Q: How does a binder grip a surface where lysine-rich loops lie beside a tyrosine and a methionine, mixing charge with nonpolar patches? The site belongs to a YdhG-like domain-containing protein from the Bacteroidota/Chlorobiota group.

The target: MKKSENEGVQNFLEEIKLVDADKSNMLIEIRDIILNTFPKTKEKVMYGGLVFFLNDEMFSGLFLNKKHVTLEFSTGYLMEDPKKALEGKGKYRRHLKILTTEDILNKEVSFFVRQAV

The starting 74-residue minibinder: MKAELEIRAEEALDRLRDYVAKAANGEPTSPETFFRLLREFIALAKAAGADEDDLEDYLGFVKYALKELGVIPQ

The two are predicted to dock like this:
């Protein structure tokens, strides 16, 4: 797991492991995909989750939910989504619900992350 | 319609998140306005079919918001 330069984010990452190890591992794996795809990303804890910025503009967020991990995309409405994996009915935001580690591949998280900026 | 209610619920959530962001940036905000926006969101979410488990997913957000608004300590 990559350490965060943001102390609040580092504390958040350590705390969620105590609550739910499986969802925490999924969140951390997706975080690694985001940071590897956009190495200049800044992280903050906001809205009760982990949010990601590039050029001072939020583009994604990760939230631990009761039954899944939510991966949110701020401009998800612009994304190519040939298998209709994205959820959300709002004007701009879309999200993926990640229930298992296999969903990271099966719902093509990396494909959508590459489109997030 | 139910699809329209889902759109309105997401719009209400956007307004709620935008309001909390104002507090985080030091702009003038009030707990009274926050709770009004929260109640509007909850009502629309329930009308769109959200159950208790769905709504519990927002407890982390509410706690974050109350800290930013100064209602509870950091």
């Amino acid at each position: 797991m990559k350490k965060s330069e943001n102390e609040g984010v580092q504390n958040f990452l350590e705390e969620i492991k105590l609550v739910d190890a499986d969802k925490s591992n999924m969140l951390i794996e997706i975080r690694d995909i985001i940071l590897n795809t956009f190495p200049k990303t800044k992280e903050k804890v906001m809205y009760g989750g982990l949010v990601f910025f590039l050029n001072d503009e939020m583009f994604s967020g990760l939230f631990l939910n009761k039954k899944h991990v939510t991966l949110e995309f701020s401009t998800g409405y612009l994304m190519e989504d040939p298998k209709k994996a994205l959820e959300g009915k709002g004007k701009y935001r879309r999200h993926l619900k990640i229930l298992t580690t296999e969903d990271i591949l099966n719902k093509e998280v990396s494909f959508f992350v590459r489109q997030a900026v | 319609m139910k699809a329209e209610l889902e759109i309105r619920a997401e719009e209400a959530l956007d307004r709620l998140r935008d309001y909390v962001a104002k507090a985080a940036n030091g702009e003038p905000t009030s707990p009274e306005t926050f709770f009004r926006l929260l109640r509007e969101f909850i009502a629309l979410a329930k009308a769109a079919g959200a159950d208790e488990d769905d709504l519990e997913d927002y407890l982390g957000f509410v706690k974050y918001a109350l800290k930013e608004l100064g209602v509870i300590p950091q």

A: It has to accommodate both chemistries on neighbouring helices. All structures and effects here come from computation, not experiment.

Q: Determine whether binding rises after E56->R, in binder helix 3.

A: No, predicted binding falls sharply. Glutamate forms a salt bridge with target K66, while arginine puts a positive charge beside that lysine, probably turning attraction into repulsion.

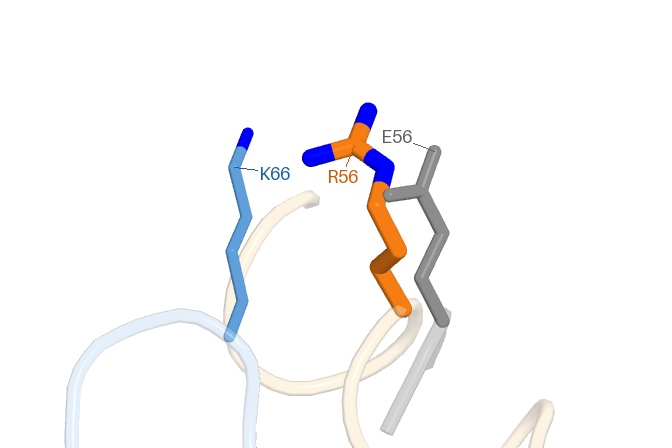
E56->R beside target K66, with the old side chain gray, the new one orange and target residues blue. These views use one predicted model apiece and draw its polar contacts as dashes; a bond that most other predictions lack is treated as absent in the text.

Q: Can I make D57->N, next door, without losing binding?

A: No, binding is expected to drop. Aspartate rests against target N65 and hydrogen-bonds to the K66 backbone. Neutral asparagine bonds to target N65, H68, T70 and H95 in a shifted pose. Those bonds apparently fail to offset the lost charge or the rearrangement.

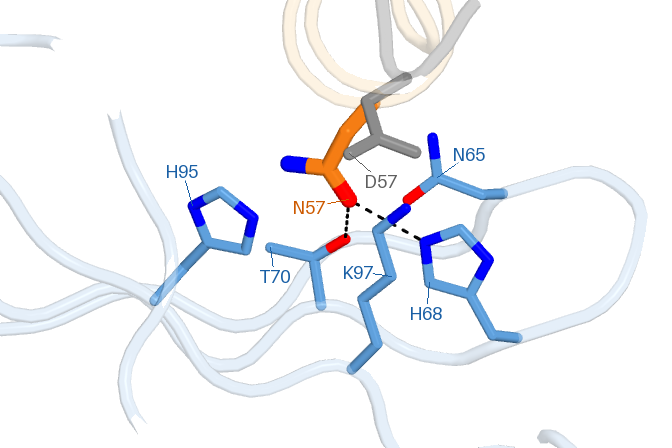
D57->N with target N65, H68, T70, H95 and K97, the old binder laid onto the new pose.

Q: After I7->L, in helix 1, does binding go down?

A: Yes, it goes down in the model. Isoleucine touches target K89, and leucine reaches G90 as well, so the contacts don't explain the loss.

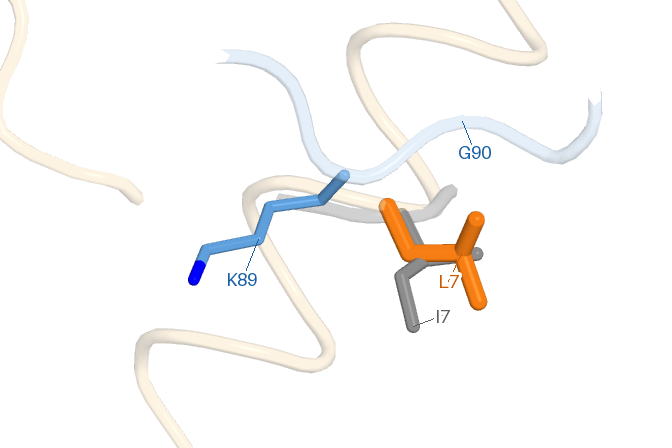
I7->L with target K89 and G90.

Q: Does binding rise after E6->F, also in helix 1?

A: No, it is predicted to stay about flat. Either side chain lies against target K89, suggesting that this contact needs no negative charge. The starting design remains the running best.

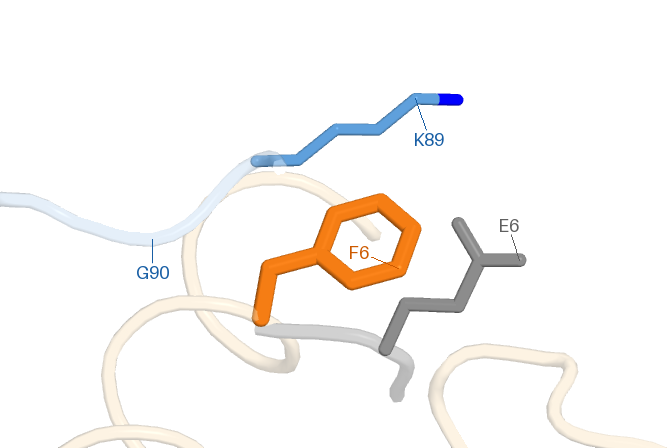
E6->F with target K89 and G90.

Q: Can I order Y64->H, in helix 3, without risking binding?

A: No, modelled binding drops. Tyrosine covers target M46 and Y47. Histidine touches target Y47 and G48 and bonds to the Y47 backbone, but leaves M46, a nonpolar contact that may matter more.

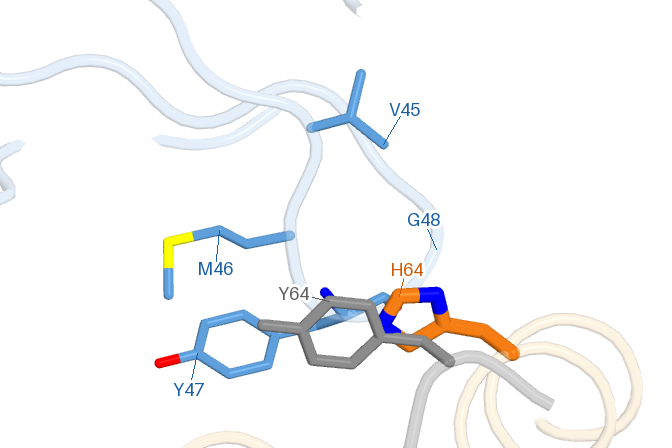
Y64->H with target V45, M46, Y47 and G48.

Q: With F61->W, a turn earlier, is binding going down?

A: Yes, predicted binding goes down steeply. Phenylalanine sits against target Y47, whereas the tryptophan variant cannot be placed reliably. Its larger ring may not fit.

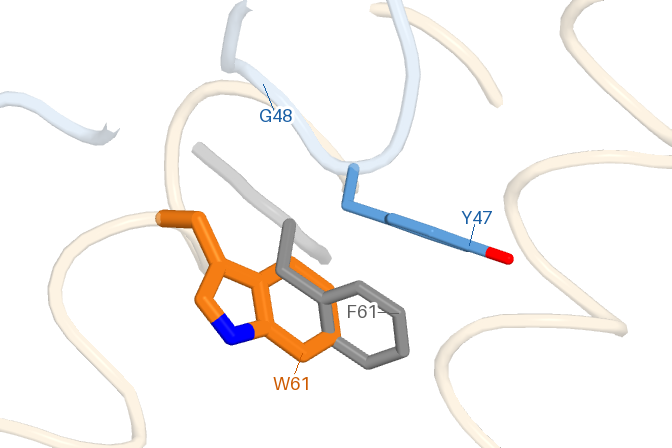
F61->W with target Y47 and G48.

Q: Determine whether binding rises after F61->H.

A: No, computed binding falls heavily. Histidine still meets target Y47, bonds to its backbone and reaches target F63. Perhaps a polar ring is costly to strip of water here.

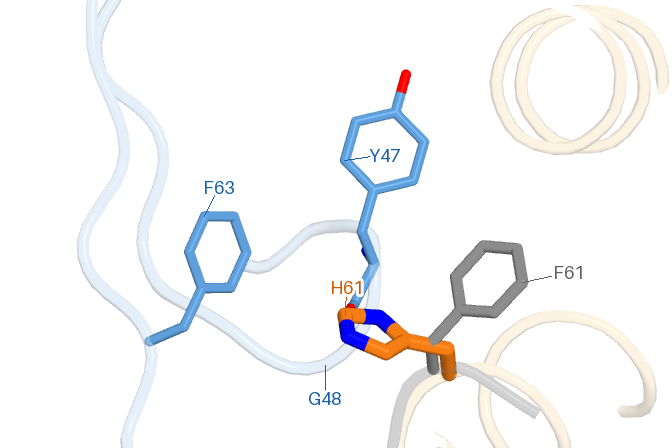
F61->H with target Y47, G48 and F63.

Q: Can I use R17->M, in helix 1, and keep binding?

A: Yes, binding is expected to hold roughly steady, though the mutation is not kept. Arginine lies against target Y47 and pairs with E72, but sits near the positive R93. Methionine only grazes target Y47 and R93, so lost attraction and relieved repulsion may cancel.

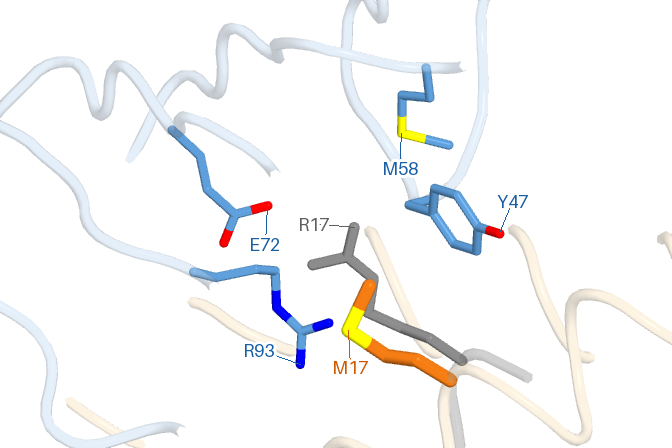
R17->M with target Y47, M58, E72 and R93.

Q: After F61->L, does binding go down?

A: No, predicted binding goes up instead, making this the running best. Leucine keeps the contact with target Y47, while binder D14 gains contacts with target G90, K91 and R93, and binder D53 loses its bridge to target K67. A smaller, flexible hydrophobic side chain may let the helices settle better.

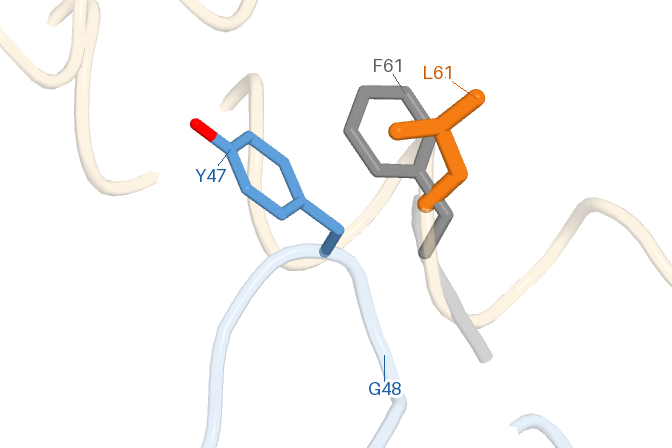
F61->L with target Y47 and G48.

Q: From that design, does binding rise after L61->E?

A: No, it falls sharply in the model. Glutamate still touches target Y47, but probably buries a charge where leucine offers a nonpolar surface.

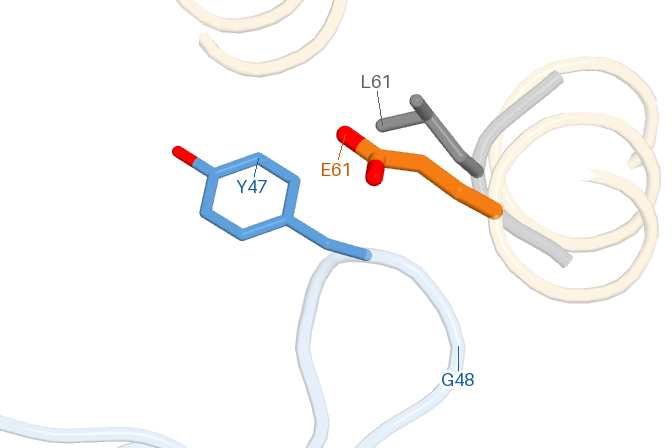
L61->E with target Y47 and G48.

Q: Can I order R17->N without losing binding?

A: No, a drop is predicted. The short asparagine gives up target Y47 and the E72 salt bridge, and scarcely reaches R93. Methionine loses that bridge without harm, so its length or nonpolar character may supply something asparagine lacks.

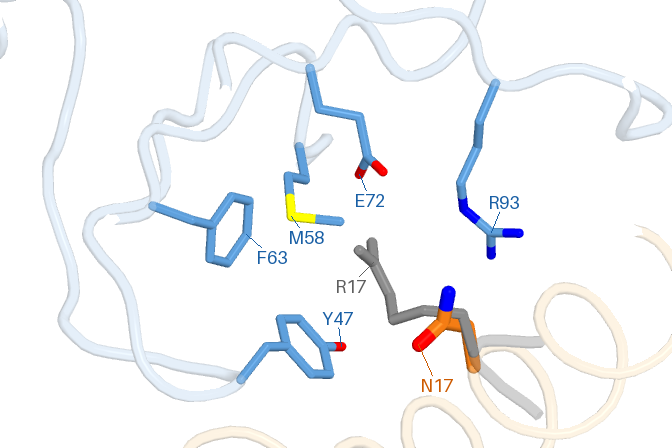
R17->N with target Y47, M58, F63, E72 and R93.

Q: Does G60->H, in helix 3, bring binding down?

A: Yes, computed binding goes down. Glycine just brushes target Y47 and G48. Histidine bonds to the target's Y47 backbone and meets G48 and F63, but binder D14 loses target G90 and K91. The added bulk may unsettle the helix 1 contacts.

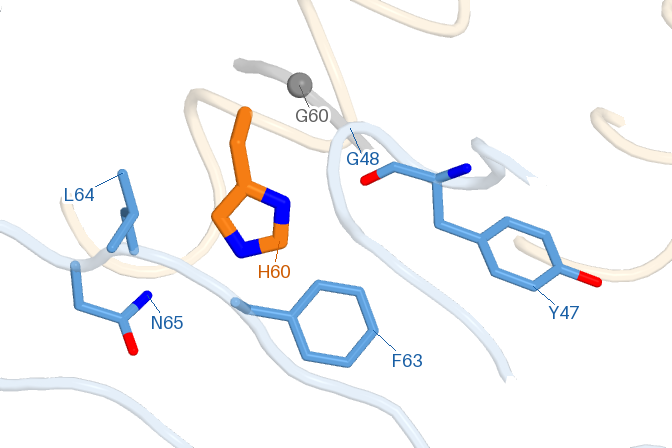
G60->H with target Y47, G48, F63, L64 and N65.

Q: Determine whether binding rises after V20->R, in helix 1.

A: No, predicted binding falls a long way. Valine nestles against target Y47, and with arginine no dependable arrangement emerges. A long, charged side chain presumably suits this nonpolar contact poorly.

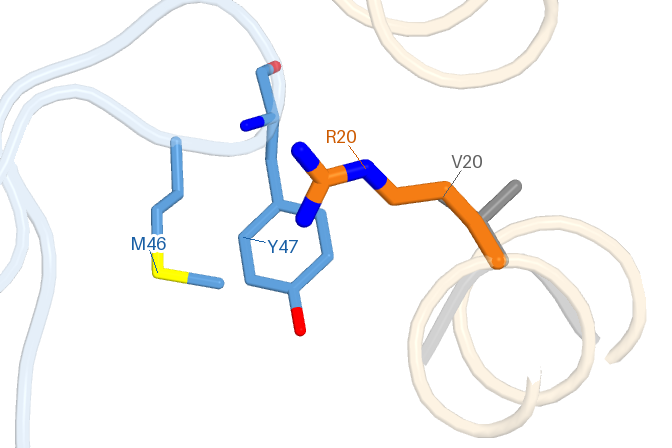
V20->R with target M46 and Y47, the variant laid onto the earlier design's pose.

Q: Can I make L61->V without giving up binding?

A: No, binding is expected to drop. Valine keeps the contact with target Y47 and adds a hydrogen bond between their backbones. Being shorter and branched nearer the main chain, it may fill the space less well than leucine.

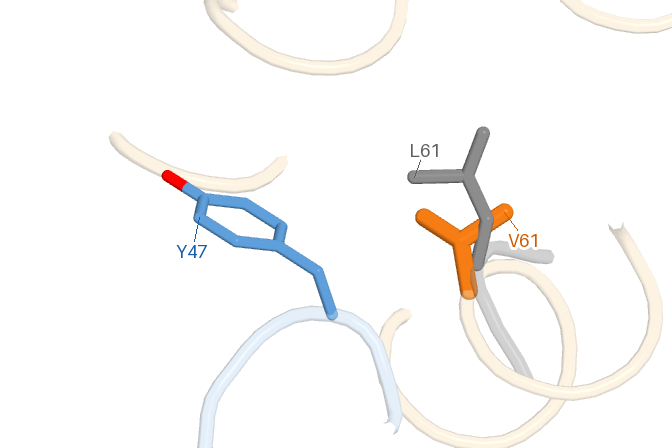
L61->V with target Y47.

Q: After D57->F, is binding going down?

A: Yes, modelled binding goes down greatly, and the binder's placement becomes uncertain. Aspartate contacts target N65 and bonds to the K66 backbone. Phenylalanine's ring cannot make that bond and may crowd the loop.

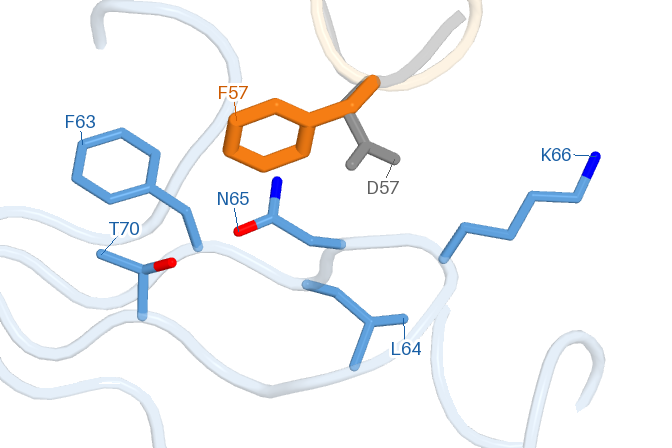
D57->F with target F63, L64, N65, K66 and T70, the variant laid onto the earlier design's pose.

Q: Does binding rise after D53->L, in helix 3?

A: No, it is predicted to fall. Leucine touches target K66 as aspartate does, but forms no salt bridge, which suggests that the charge matters here.

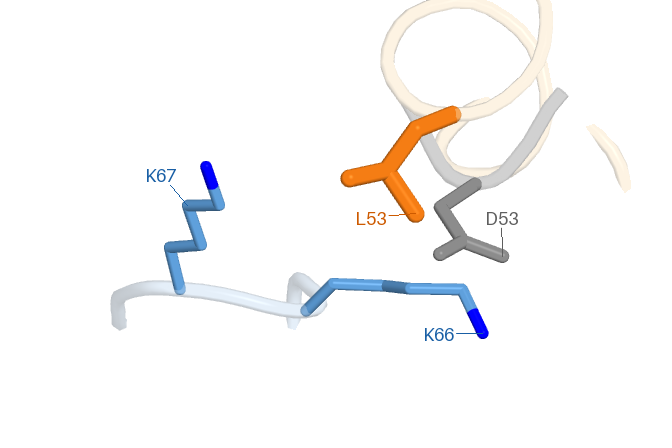
D53->L with target K66 and K67.

Q: Can I order E56->D without worrying about binding?

A: No, computed binding drops. Aspartate keeps the salt bridge with target K66 and also presses against it, while binder D14 loses a backbone hydrogen bond to target R93. The shorter reach may strain the fit, though the contacts give no clear cause.

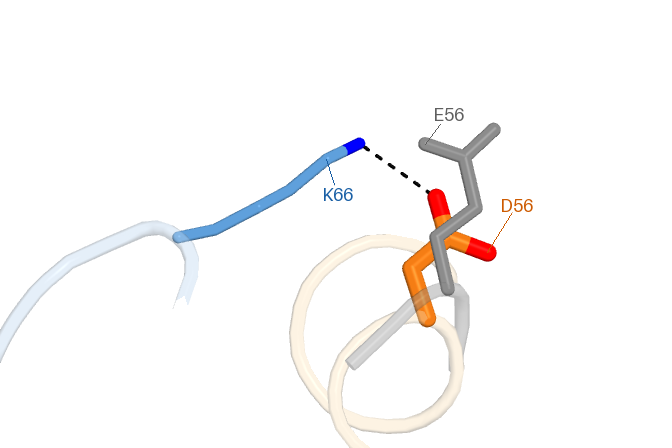
E56->D with target K66.

Q: Does binding go down after G60->P?

A: No, it goes up in the prediction, and this variant, still carrying L61, becomes the running best. Proline sits against target G48, which glycine hardly reaches. The pose shifts, and binder E10 moves from target K89 toward G90 and the K91 backbone. Proline often disrupts helices, but here its compact ring may fill a gap too tight for histidine.

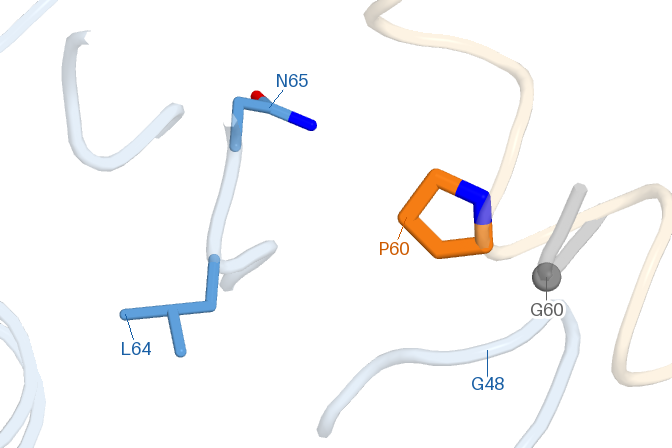
G60->P with target G48, L64 and N65.

Q: Determine whether binding rises after R17->Q.

A: No, predicted binding falls sharply. Glutamine keeps target Y47 and hydrogen-bonds to R93, but the E72 bridge goes, and binder E10 loses some contact with target R93. Since methionine is tolerated in the starting design, the bridge alone may not explain this.

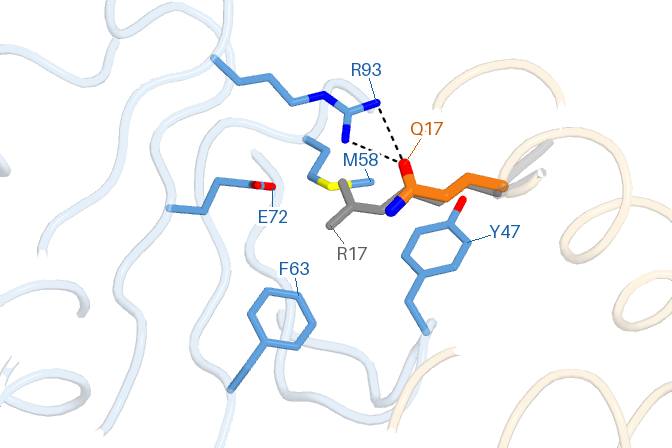
R17->Q with target Y47, M58, F63, E72 and R93.

Q: Which design is best overall?

A: The one carrying F61->L and G60->P, which has a confidently modelled interface and is predicted to bind far better than the start.

Its sequence: MKAELEIRAEEALDRLRDYVAKAANGEPTSPETFFRLLREFIALAKAAGADEDDLEDYLPLVKYALKELGVIPQ

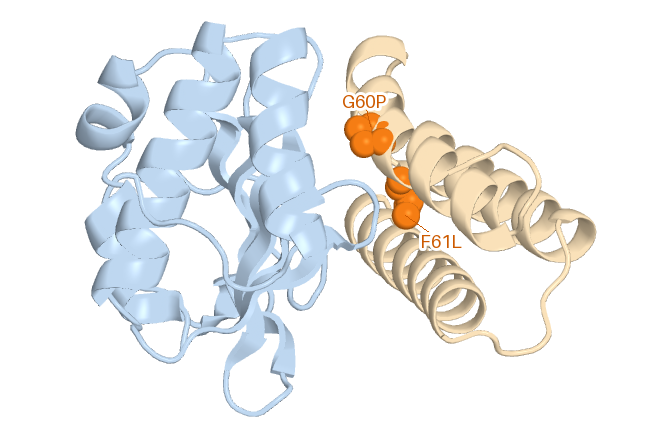
The final complex, target pale blue and binder pale orange, with the changed side chains P60 and L61 as orange spheres.

Q: What does this target want from a binder?

A: The predictions favor a snug, largely nonpolar cover over target M46, Y47 and G48, made by binder V20, P60, L61 and Y64. Size matters: at binder position 61, leucine does better than both larger rings and the smaller valine.

Around that patch, they favor acidic side chains facing the basic loops. In the final design, binder D53 and E56 pair with target K67 and K66, and binder D57 meets target N65 and H68. On helix 1, E10 bonds to the target backbone from K91 to R93 and binder D14 pairs with target R93, though no variant tests either directly. Binder position 17 favors arginine over asparagine or glutamine, with methionine a match in the starting design.

The changes to avoid in the binder are a positive charge at 20 or 56, a shorter acid at 56, loss of the acid at 53 or 57, polar side chains at 61, histidine at 60 or 64, and leucine at 7. Extra hydrogen bonds alone are a poor guide, since several variants gain them and still lose predicted binding.